Engineer: How does a binder grip a surface where acidic side chains lie among greasy and aromatic ones? Our target is Immunity protein 8 from Amycolatopsis, and our binder is a nanobody.

The target sequence is: MKPKVRYFDAVDADLDDFSPEDPEDFWVPIQVIVGPADDAKAEELIQFTVCTPKALQAAVAREGFLMGRSLVIVDSADMVRIKEFITTEIEKIEAPTYAGVGVQLAWLGNFEFEDNAIS

The starting nanobody is: QVQLVESGGGLVQAGGSLRLSCAASGLTFKNYVLGWFRQAPGKEREFVAAIFRKGYPLYADSVKGRFTISRDNSKNTQYLQMNSLKPEDTAVYYCAANKRLVRYNTGKIKYWGQGTQVTVSS

The predicted pose of the binder on its target:
Amino acid sequence: MKPKVRYFDAVDADLDDFSPEDPEDFWVPIQVIVGPADDAKAEELIQFTVCTPKALQAAVAREGFLMGRSLVIVDSADMVRIKEFITTEIEKIEAPTYAGVGVQLAWLGNFEFEDNAIS
Amino acid sequence: QVQLVESGGGLVQAGGSLRLSCAASGLTFKNYVLGWFRQAPGKEREFVAAIFRKGYPLYADSVKGRFTISRDNSKNTQYLQMNSLKPEDTAVYYCAANKRLVRYNTGKIKYWGQGTQVTVSS
Repeated sequence: MKPKVRYFDAVDADLDDFSPEDPEDFWVPIQVIVGPADDAKAEELIQFTVCTPKALQAAVAREGFLMGRSLVIVDSADMVRIKEFITTEIEKIEAPTYAGVGVQLAWLGNFEFEDNAIS
Repeated sequence: QVQLVESGGGLVQAGGSLRLSCAASGLTFKNYVLGWFRQAPGKEREFVAAIFRKGYPLYADSVKGRFTISRDNSKNTQYLQMNSLKPEDTAVYYCAANKRLVRYNTGKIKYWGQGTQVTVSS
């Protein structure tokens, strides 16, 4: 069984017209809609943060530590290439069950249900 | 002051249709993910539908194929067209707006309407 990427959304950016003030310094949370390639009705939300090394350095300086899960660390503001990379990493996943696909997706990003871990 | 105001609720016979509207003041909908939630007596508030800024819709499994969410940013309004209504659709329906999609942890949603009652008789 395999996942399919269906849609991308960003909280504070337009992914179709991505023009950060500093192309070497950005931090963009995104939500990605995925689902089984053979079931168009099933939809899941997986979350990533697209960031540059400079933005990551600032985040670590502020927070002290980051676990690094769900980060997509990039050296350019080329959102077309970034979305292609994320799509490729997701869609190359395969497992005997869709629960197994979900386990592999959890290595890449945060599922929406994980937002409930701390109230 | 932000206000989200739902309208279009009421009593309808099973198999019938209703169209809910939600208009905003003090907030520009085009910058938000919009949604509808519902709460039946004795149950938790549950996700019904959402629509992203660029129009990609999502639906709860229980309403797929029967409900259609849409948005009209020029009117600062969103809509929920509800067709083939069933008694189990009876609930208070809430308009929601948030910067990101939230379906499960509703405490993370920033803006809510007051709700509109939908009652589906058998």

Analyst: Burying a carboxylate is costly without a polar partner, while greasy patches call for a close fit. The structures and outcomes here are a model's predictions, plausible guesses rather than measurements. Numbering is sequential along each chain, not by an antibody scheme. Each step edits the nanobody and is compared with the baseline, the best design so far.

Engineer: What does p.Tyr56Ser do in CDR2?

Analyst: Tyr56 rests against target Arg6, Tyr7 and Ile33 and hydrogen-bonds to Glu43. The variant ranks far worse, with no reliable pose. Serine keeps a hydroxyl but probably cannot replace the ring's reach and surface.

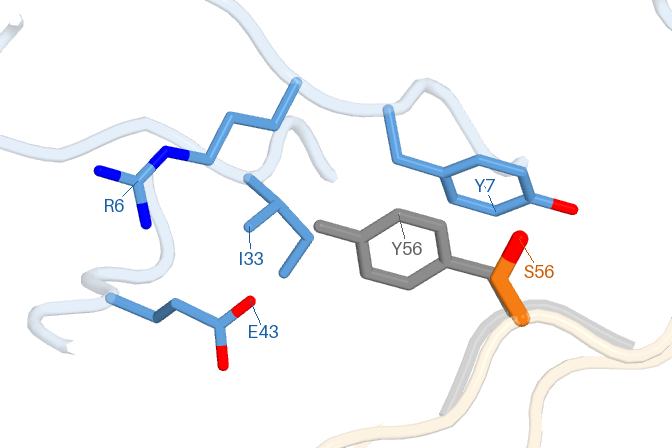
The p.Tyr56Ser variant is overlaid on the baseline pose, with the old side chain gray, the new orange, and target Arg6, Tyr7, Ile33 and Glu43 blue. These views use one predicted model apiece and draw its polar contacts as dashes; only those that persist from model to model count as bonds in the text.

Engineer: And p.Lys54His with p.Arg100Leu?

Analyst: Lys54 in CDR2 forms salt bridges with target Asp14 and Asp16; Arg100 in CDR3 bridges to Asp115 and hydrogen-bonds to Gln47. The pair is far inferior by the score. His54 only hydrogen-bonds to Asp14, and Leu100 lies against target Val11 and Gln31. Lost charge pairing at either site could be responsible.

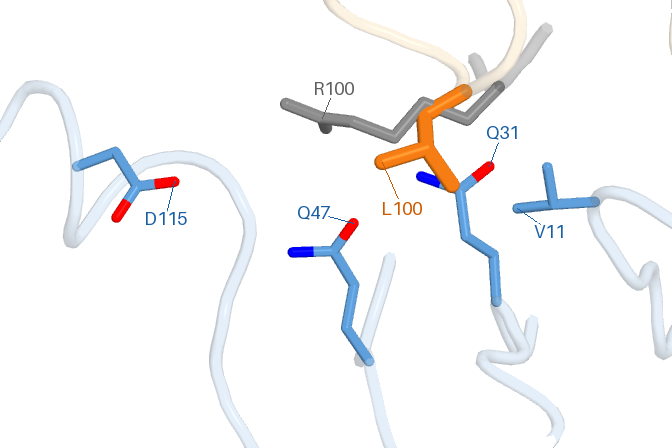
The p.Arg100Leu edit appears with target Val11, Gln31, Gln47 and Asp115.

Engineer: What about p.Lys54Ile alone?

Analyst: This replaces the partner of target Asp14 and Asp16. It ranks far worse, and the model cannot place it confidently. Those carboxylates apparently favor a positive neighbor.

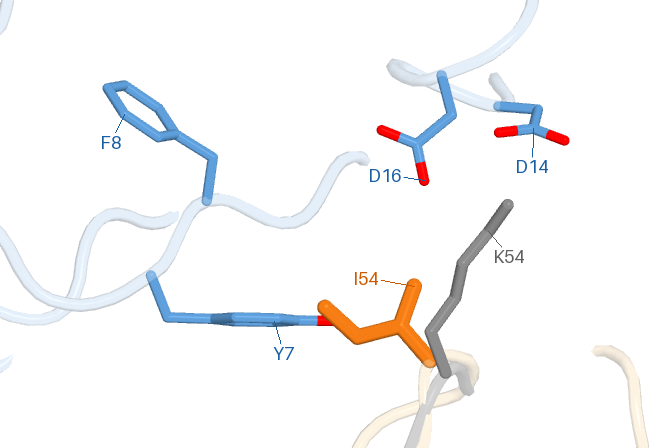
Overlaid on the baseline pose, p.Lys54Ile sits near target Asp14 and Asp16.

Engineer: How does p.Lys99Ile fare in CDR3?

Analyst: Lys99 leans on target Val11. Isoleucine is far inferior by the score and yields no dependable pose. That contact doesn't explain it; charge or loop shape may matter.

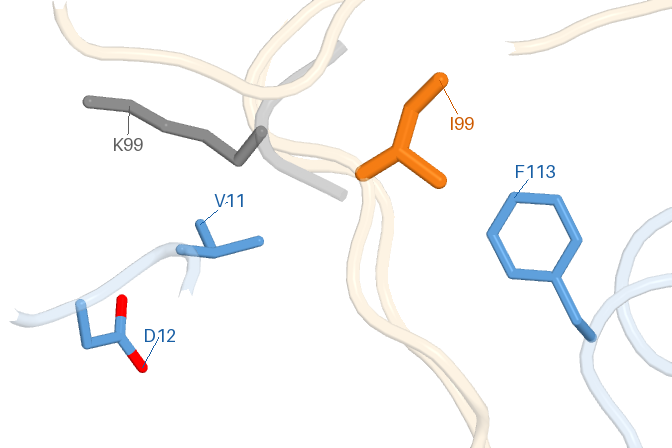
Target Val11, Asp12 and Phe113 surround p.Lys99Ile.

Engineer: Suppose we combine p.Lys99Tyr and p.Lys108Trp?

Analyst: Lys99 meets target Val11, while Lys108, also in CDR3, grazes Asp115. Together they rank worse. Tyr99 keeps Val11 and Trp108 reaches target Ser119, but binder Asn105 stops packing against target Asn116. Shedding positive charge near an acidic surface may contribute.

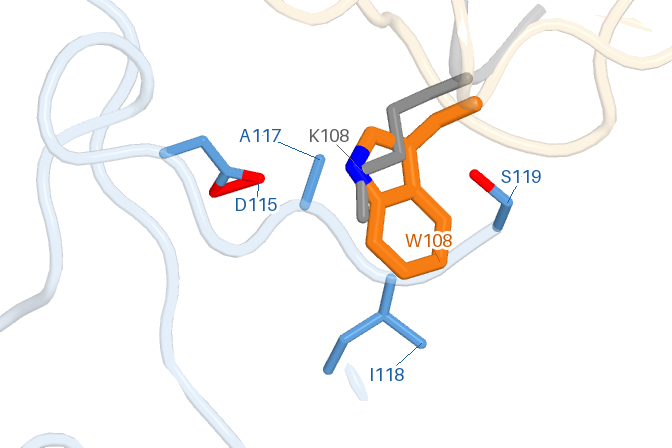
Here p.Lys108Trp is drawn with target Asp115 and Ser119.

Engineer: What happens with p.Arg100Ile and p.Leu101Gly?

Analyst: Arg100 engages target Gln47 and Asp115; Leu101 touches Leu45 and bonds through its backbone to Gln31. This step ranks far worse, leaving the pose uncertain. Lost charge, lost packing or glycine's flexibility could each be at fault.

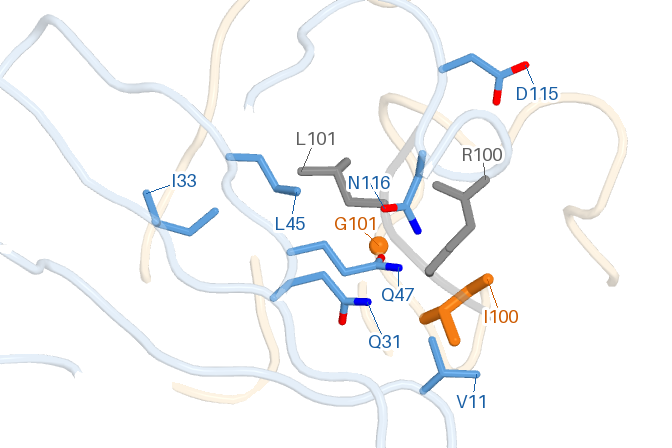
The edits p.Arg100Ile and p.Leu101Gly appear with target Gln31, Leu45, Gln47 and Asp115.

Engineer: And p.Asn105Arg in CDR3?

Analyst: Asn105 packs against and hydrogen-bonds to target Asn116. The variant ranks about the same, so the baseline stays. Arginine bonds to the backbone of target Asp115, seemingly an even trade.

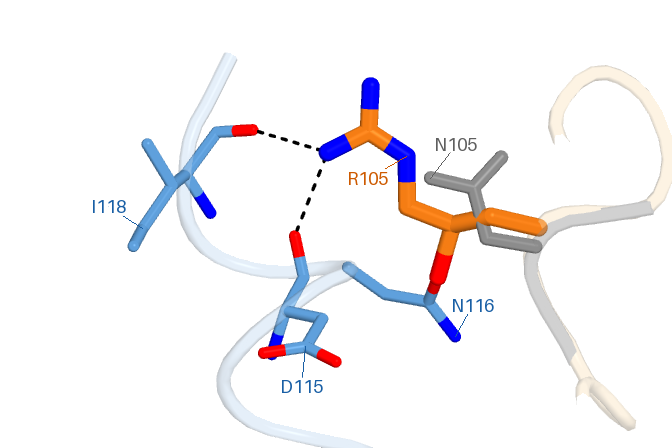
Target Asp115 and Asn116 accompany p.Asn105Arg.

Engineer: What of p.Tyr56Ile plus p.Arg103Ile?

Analyst: Tyr56 spans target Arg6, Tyr7, Ile33 and Glu43. Arg103 in CDR3 holds target Glu112 by packing, a salt bridge and a backbone hydrogen bond. By the score, the combination is far inferior. Ile56 retains only Tyr7, and Ile103 only the backbone bond. New polar contacts elsewhere apparently cannot compensate.

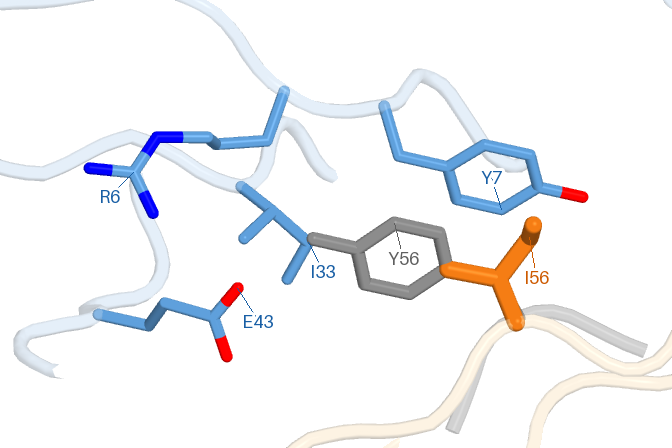
The p.Tyr56Ile edit is shown with target Arg6, Tyr7, Ile33 and Glu43.

Engineer: How about p.Phe52Ser and p.Arg100Ala?

Analyst: Phe52 in CDR2 covers target Tyr7, Asp9 and Ile33, and Arg100 reaches Gln47 and Asp115. The result ranks far worse. Ser52 touches and hydrogen-bonds to Tyr7 alone, while Ala100 just brushes target Val11 and Gln31. Both are probably too small for the vacated space, though their effects are inseparable.

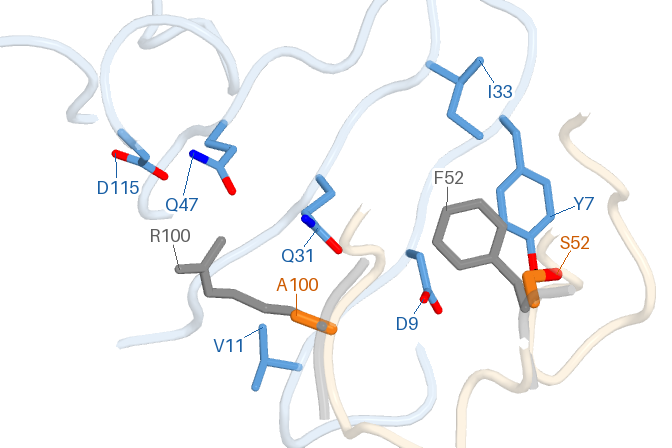
Target Tyr7, Asp9, Ile33, Gln47 and Asp115 frame p.Phe52Ser and p.Arg100Ala.

Engineer: What do p.Arg53Phe and p.Leu58Trp do in CDR2?

Analyst: Arg53 pairs with target Asp9 and bonds to the backbone of Ala10 and Val11; Leu58 sits against Ile33 and Glu43. This design is far inferior by the score, without a trustworthy pose. Phenylalanine cannot supply those polar bonds, and tryptophan may crowd its neighbors.

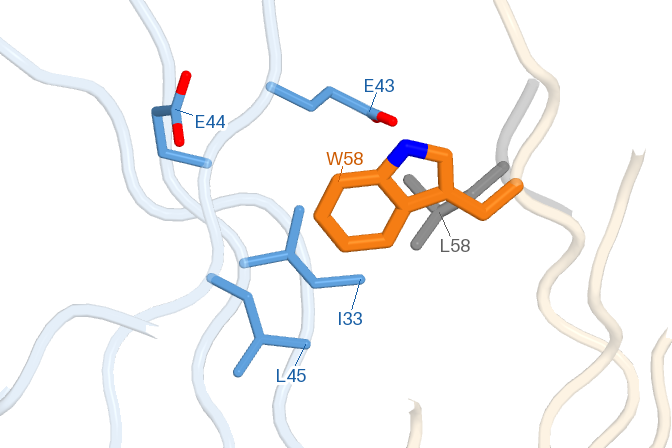
The p.Leu58Trp edit appears beside target Ile33 and Glu43.

Engineer: And p.Leu101Arg with p.Arg103Phe?

Analyst: Leu101 contacts target Gln31 and Leu45, and Arg103 holds Glu112. The pair ranks far worse, and no convincing pose emerges. Putting charge at a greasy contact, or a ring in place of a salt bridge, may be a mismatch.

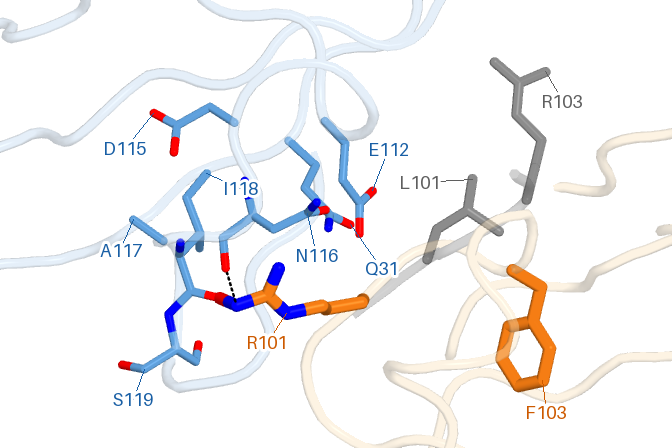
Here p.Leu101Arg and p.Arg103Phe are drawn with target Gln31, Glu112 and Asp115.

Engineer: What about p.Tyr59Lys in CDR2?

Analyst: Tyr59 has no lasting target contact. The ranking is essentially unchanged, and we keep the baseline. Lysine finds no partner either, suggesting that extra charge alone does little here.

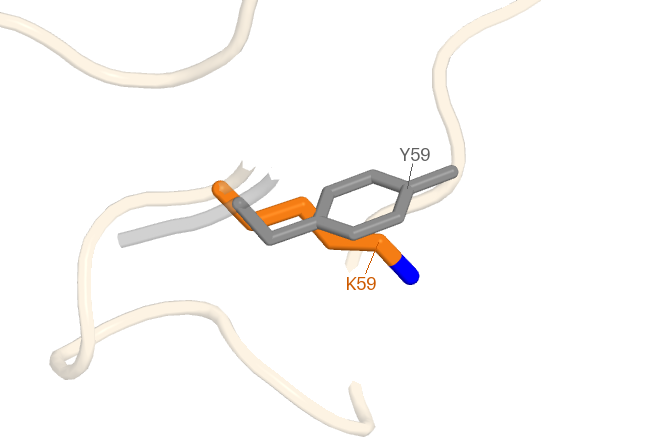
The p.Tyr59Lys edit has no target residue near enough to draw.

Engineer: How does p.Arg103Lys fare?

Analyst: Arg103 directs its packing, charge and backbone bond at target Glu112. Lysine ranks better and becomes the baseline. It keeps the backbone bond but pairs with target Glu44 and bonds to the Glu43 backbone. Binder framework Lys64 gains bonds to target Ala40 and Glu43, and binder Tyr104 a backbone bond to Glu112, while Asn105 loses its packing on target Asn116. The slimmer cation probably fits better beside Glu44. Some of those gains also accompany Ile103, so alone they seem insufficient.

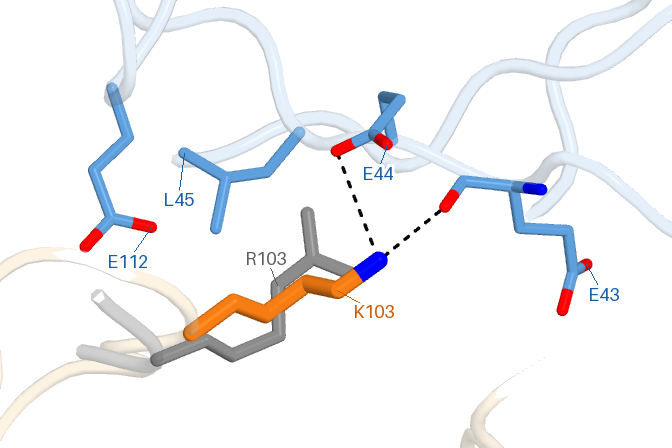
Target Glu43, Glu44, Leu45 and Glu112 surround p.Arg103Lys.

Engineer: On that baseline, what of p.Leu58Arg and p.Leu101Met?

Analyst: Leu58 touches target Ile33 and Glu43; Leu101 touches Leu45 and bonds to Gln31. The variant is far inferior by the score. The pose shifts: Arg58 pairs with target Asp14, Met101 skims Asp9 and Ala10, and binder Lys64 loses its new bonds. The leucines may help seat the nanobody.

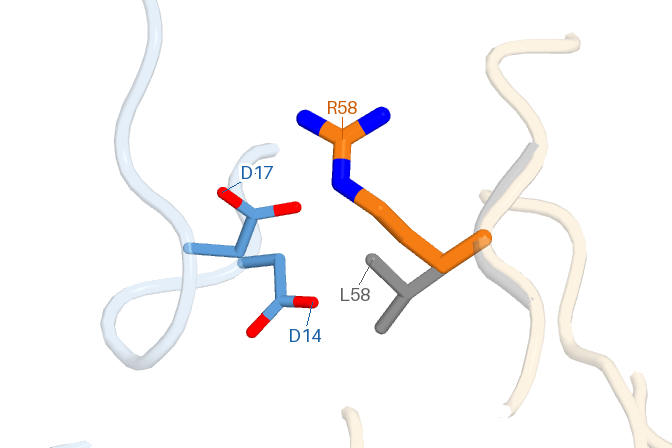
With the old binder overlaid on the new pose, p.Leu58Arg appears near target Asp14 and Asp17.

Engineer: And p.Arg100Lys with p.Asn105Gln?

Analyst: In this baseline, Arg100 only hydrogen-bonds to target Gln47, and Asn105 bonds to Glu112. The pair is superior by the score, and both edits carry forward. Lys100 restores the salt bridge to target Asp115 and lies along Val11 and Gln31. Gln105 keeps a backbone bond to Glu112 and packs against it and Phe113. Combining charge pairing with packing probably helps, but neither edit can take sole credit.

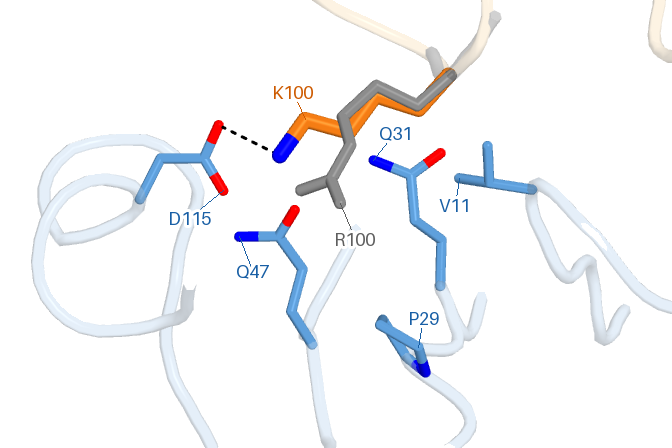
The p.Arg100Lys edit is shown with target Val11, Gln31, Gln47 and Asp115.

Engineer: What happens with p.Tyr104His and p.Lys108His?

Analyst: Tyr104 in CDR3 hydrogen-bonds to target Glu44 and Glu112 and packs against both and Phe113. Lys108 grazes Asp115 and Asn116. The variant ranks about level, so neither edit is kept. His104 preserves the hydrogen bonds and Glu112 packing, which may suffice, while His108 stays peripheral.

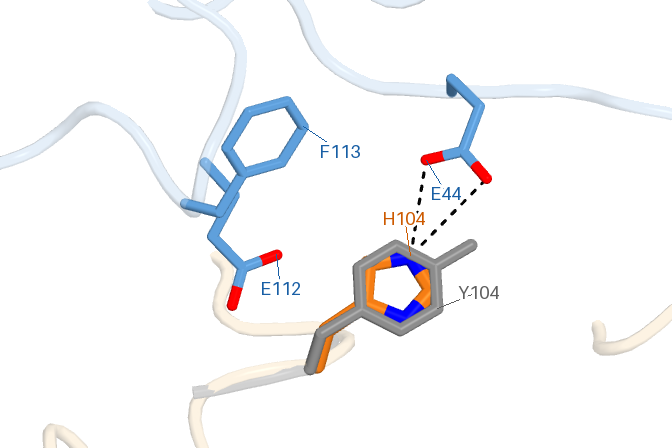
Target Glu44, Glu112 and Phe113 flank p.Tyr104His.

Engineer: How about p.Arg53Tyr and p.Val102Ser?

Analyst: Arg53 engages target Asp9 and the Ala10 backbone; Val102 in CDR3 only brushes Glu112. This ranks far worse, with no credible pose. Losing the salt bridge is the likelier cause, although valine might support the loop.

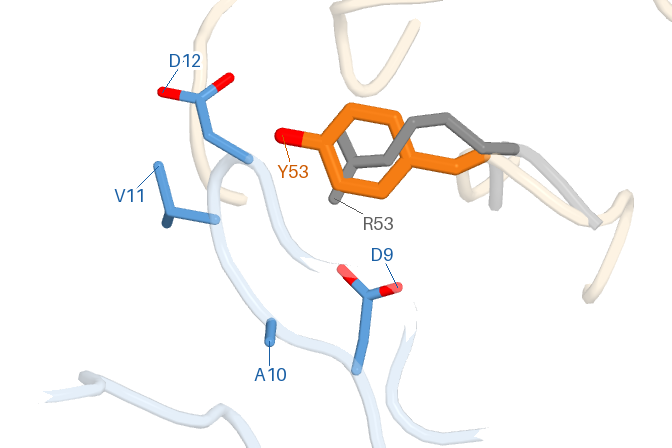
The p.Arg53Tyr edit appears with target Asp9, Ala10 and Val11.

Engineer: And p.Phe52Trp with p.Lys100Asp?

Analyst: Phe52 covers target Tyr7, Asp9 and Ile33, while Lys100 meets Val11, Gln31 and Asp115. By the score it is far inferior, and its placement is unresolved. Aspartate probably repels Asp115, and tryptophan may be too bulky.

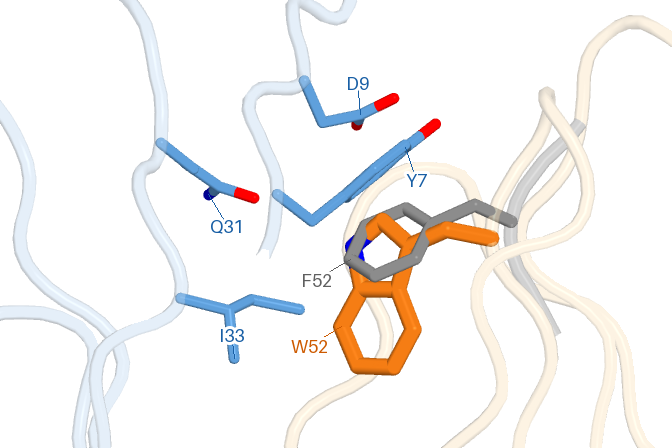
Here p.Phe52Trp is drawn with target Tyr7, Asp9, Gln31 and Ile33.

Engineer: Which design leads overall?

Analyst: The one carrying p.Arg100Lys, p.Arg103Lys and p.Asn105Gln. It ranks better than the start and has a confidently predicted interface.

Its sequence is: QVQLVESGGGLVQAGGSLRLSCAASGLTFKNYVLGWFRQAPGKEREFVAAIFRKGYPLYADSVKGRFTISRDNSKNTQYLQMNSLKPEDTAVYYCAANKKLVKYQTGKIKYWGQGTQVTVSS

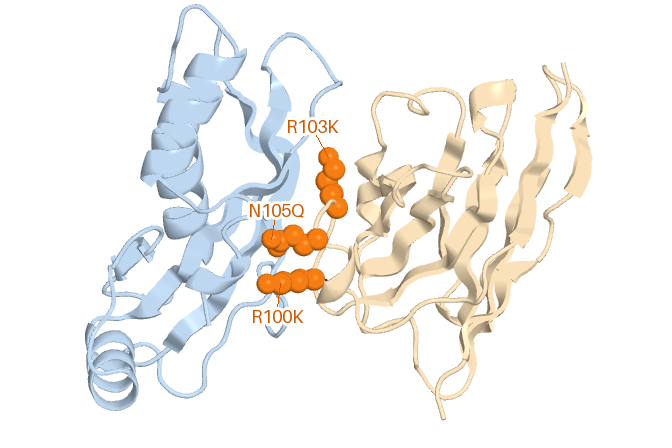
The final complex shows the target in pale blue, the binder in pale orange and the changed side chains as orange spheres.

Engineer: So what does this target want?

Analyst: The predictions favor positive side chains placed against its acids: binder Arg53 at target Asp9, Lys54 at Asp14 and Asp16, Lys64 at Glu43, Lys100 at Asp115, and Lys103 at Glu44. They also favor keeping Lys99.

For packing, they favor binder Phe52 and Tyr56 around target Tyr7, Leu58 against Ile33, and Leu101 against Leu45. Binder residues 103 to 105 grip target Glu112 through their backbone, with a polar ring suiting position 104 and glutamine fitting at 105. Position 59 appears tolerant.

The predictions argue against neutralizing or reversing the paired charges, shrinking the CDR2 rings, or adding bulk or charge at the leucines. Much of that evidence comes from paired edits; the clearest single-edit warnings are at binder positions 54, 56 and 99.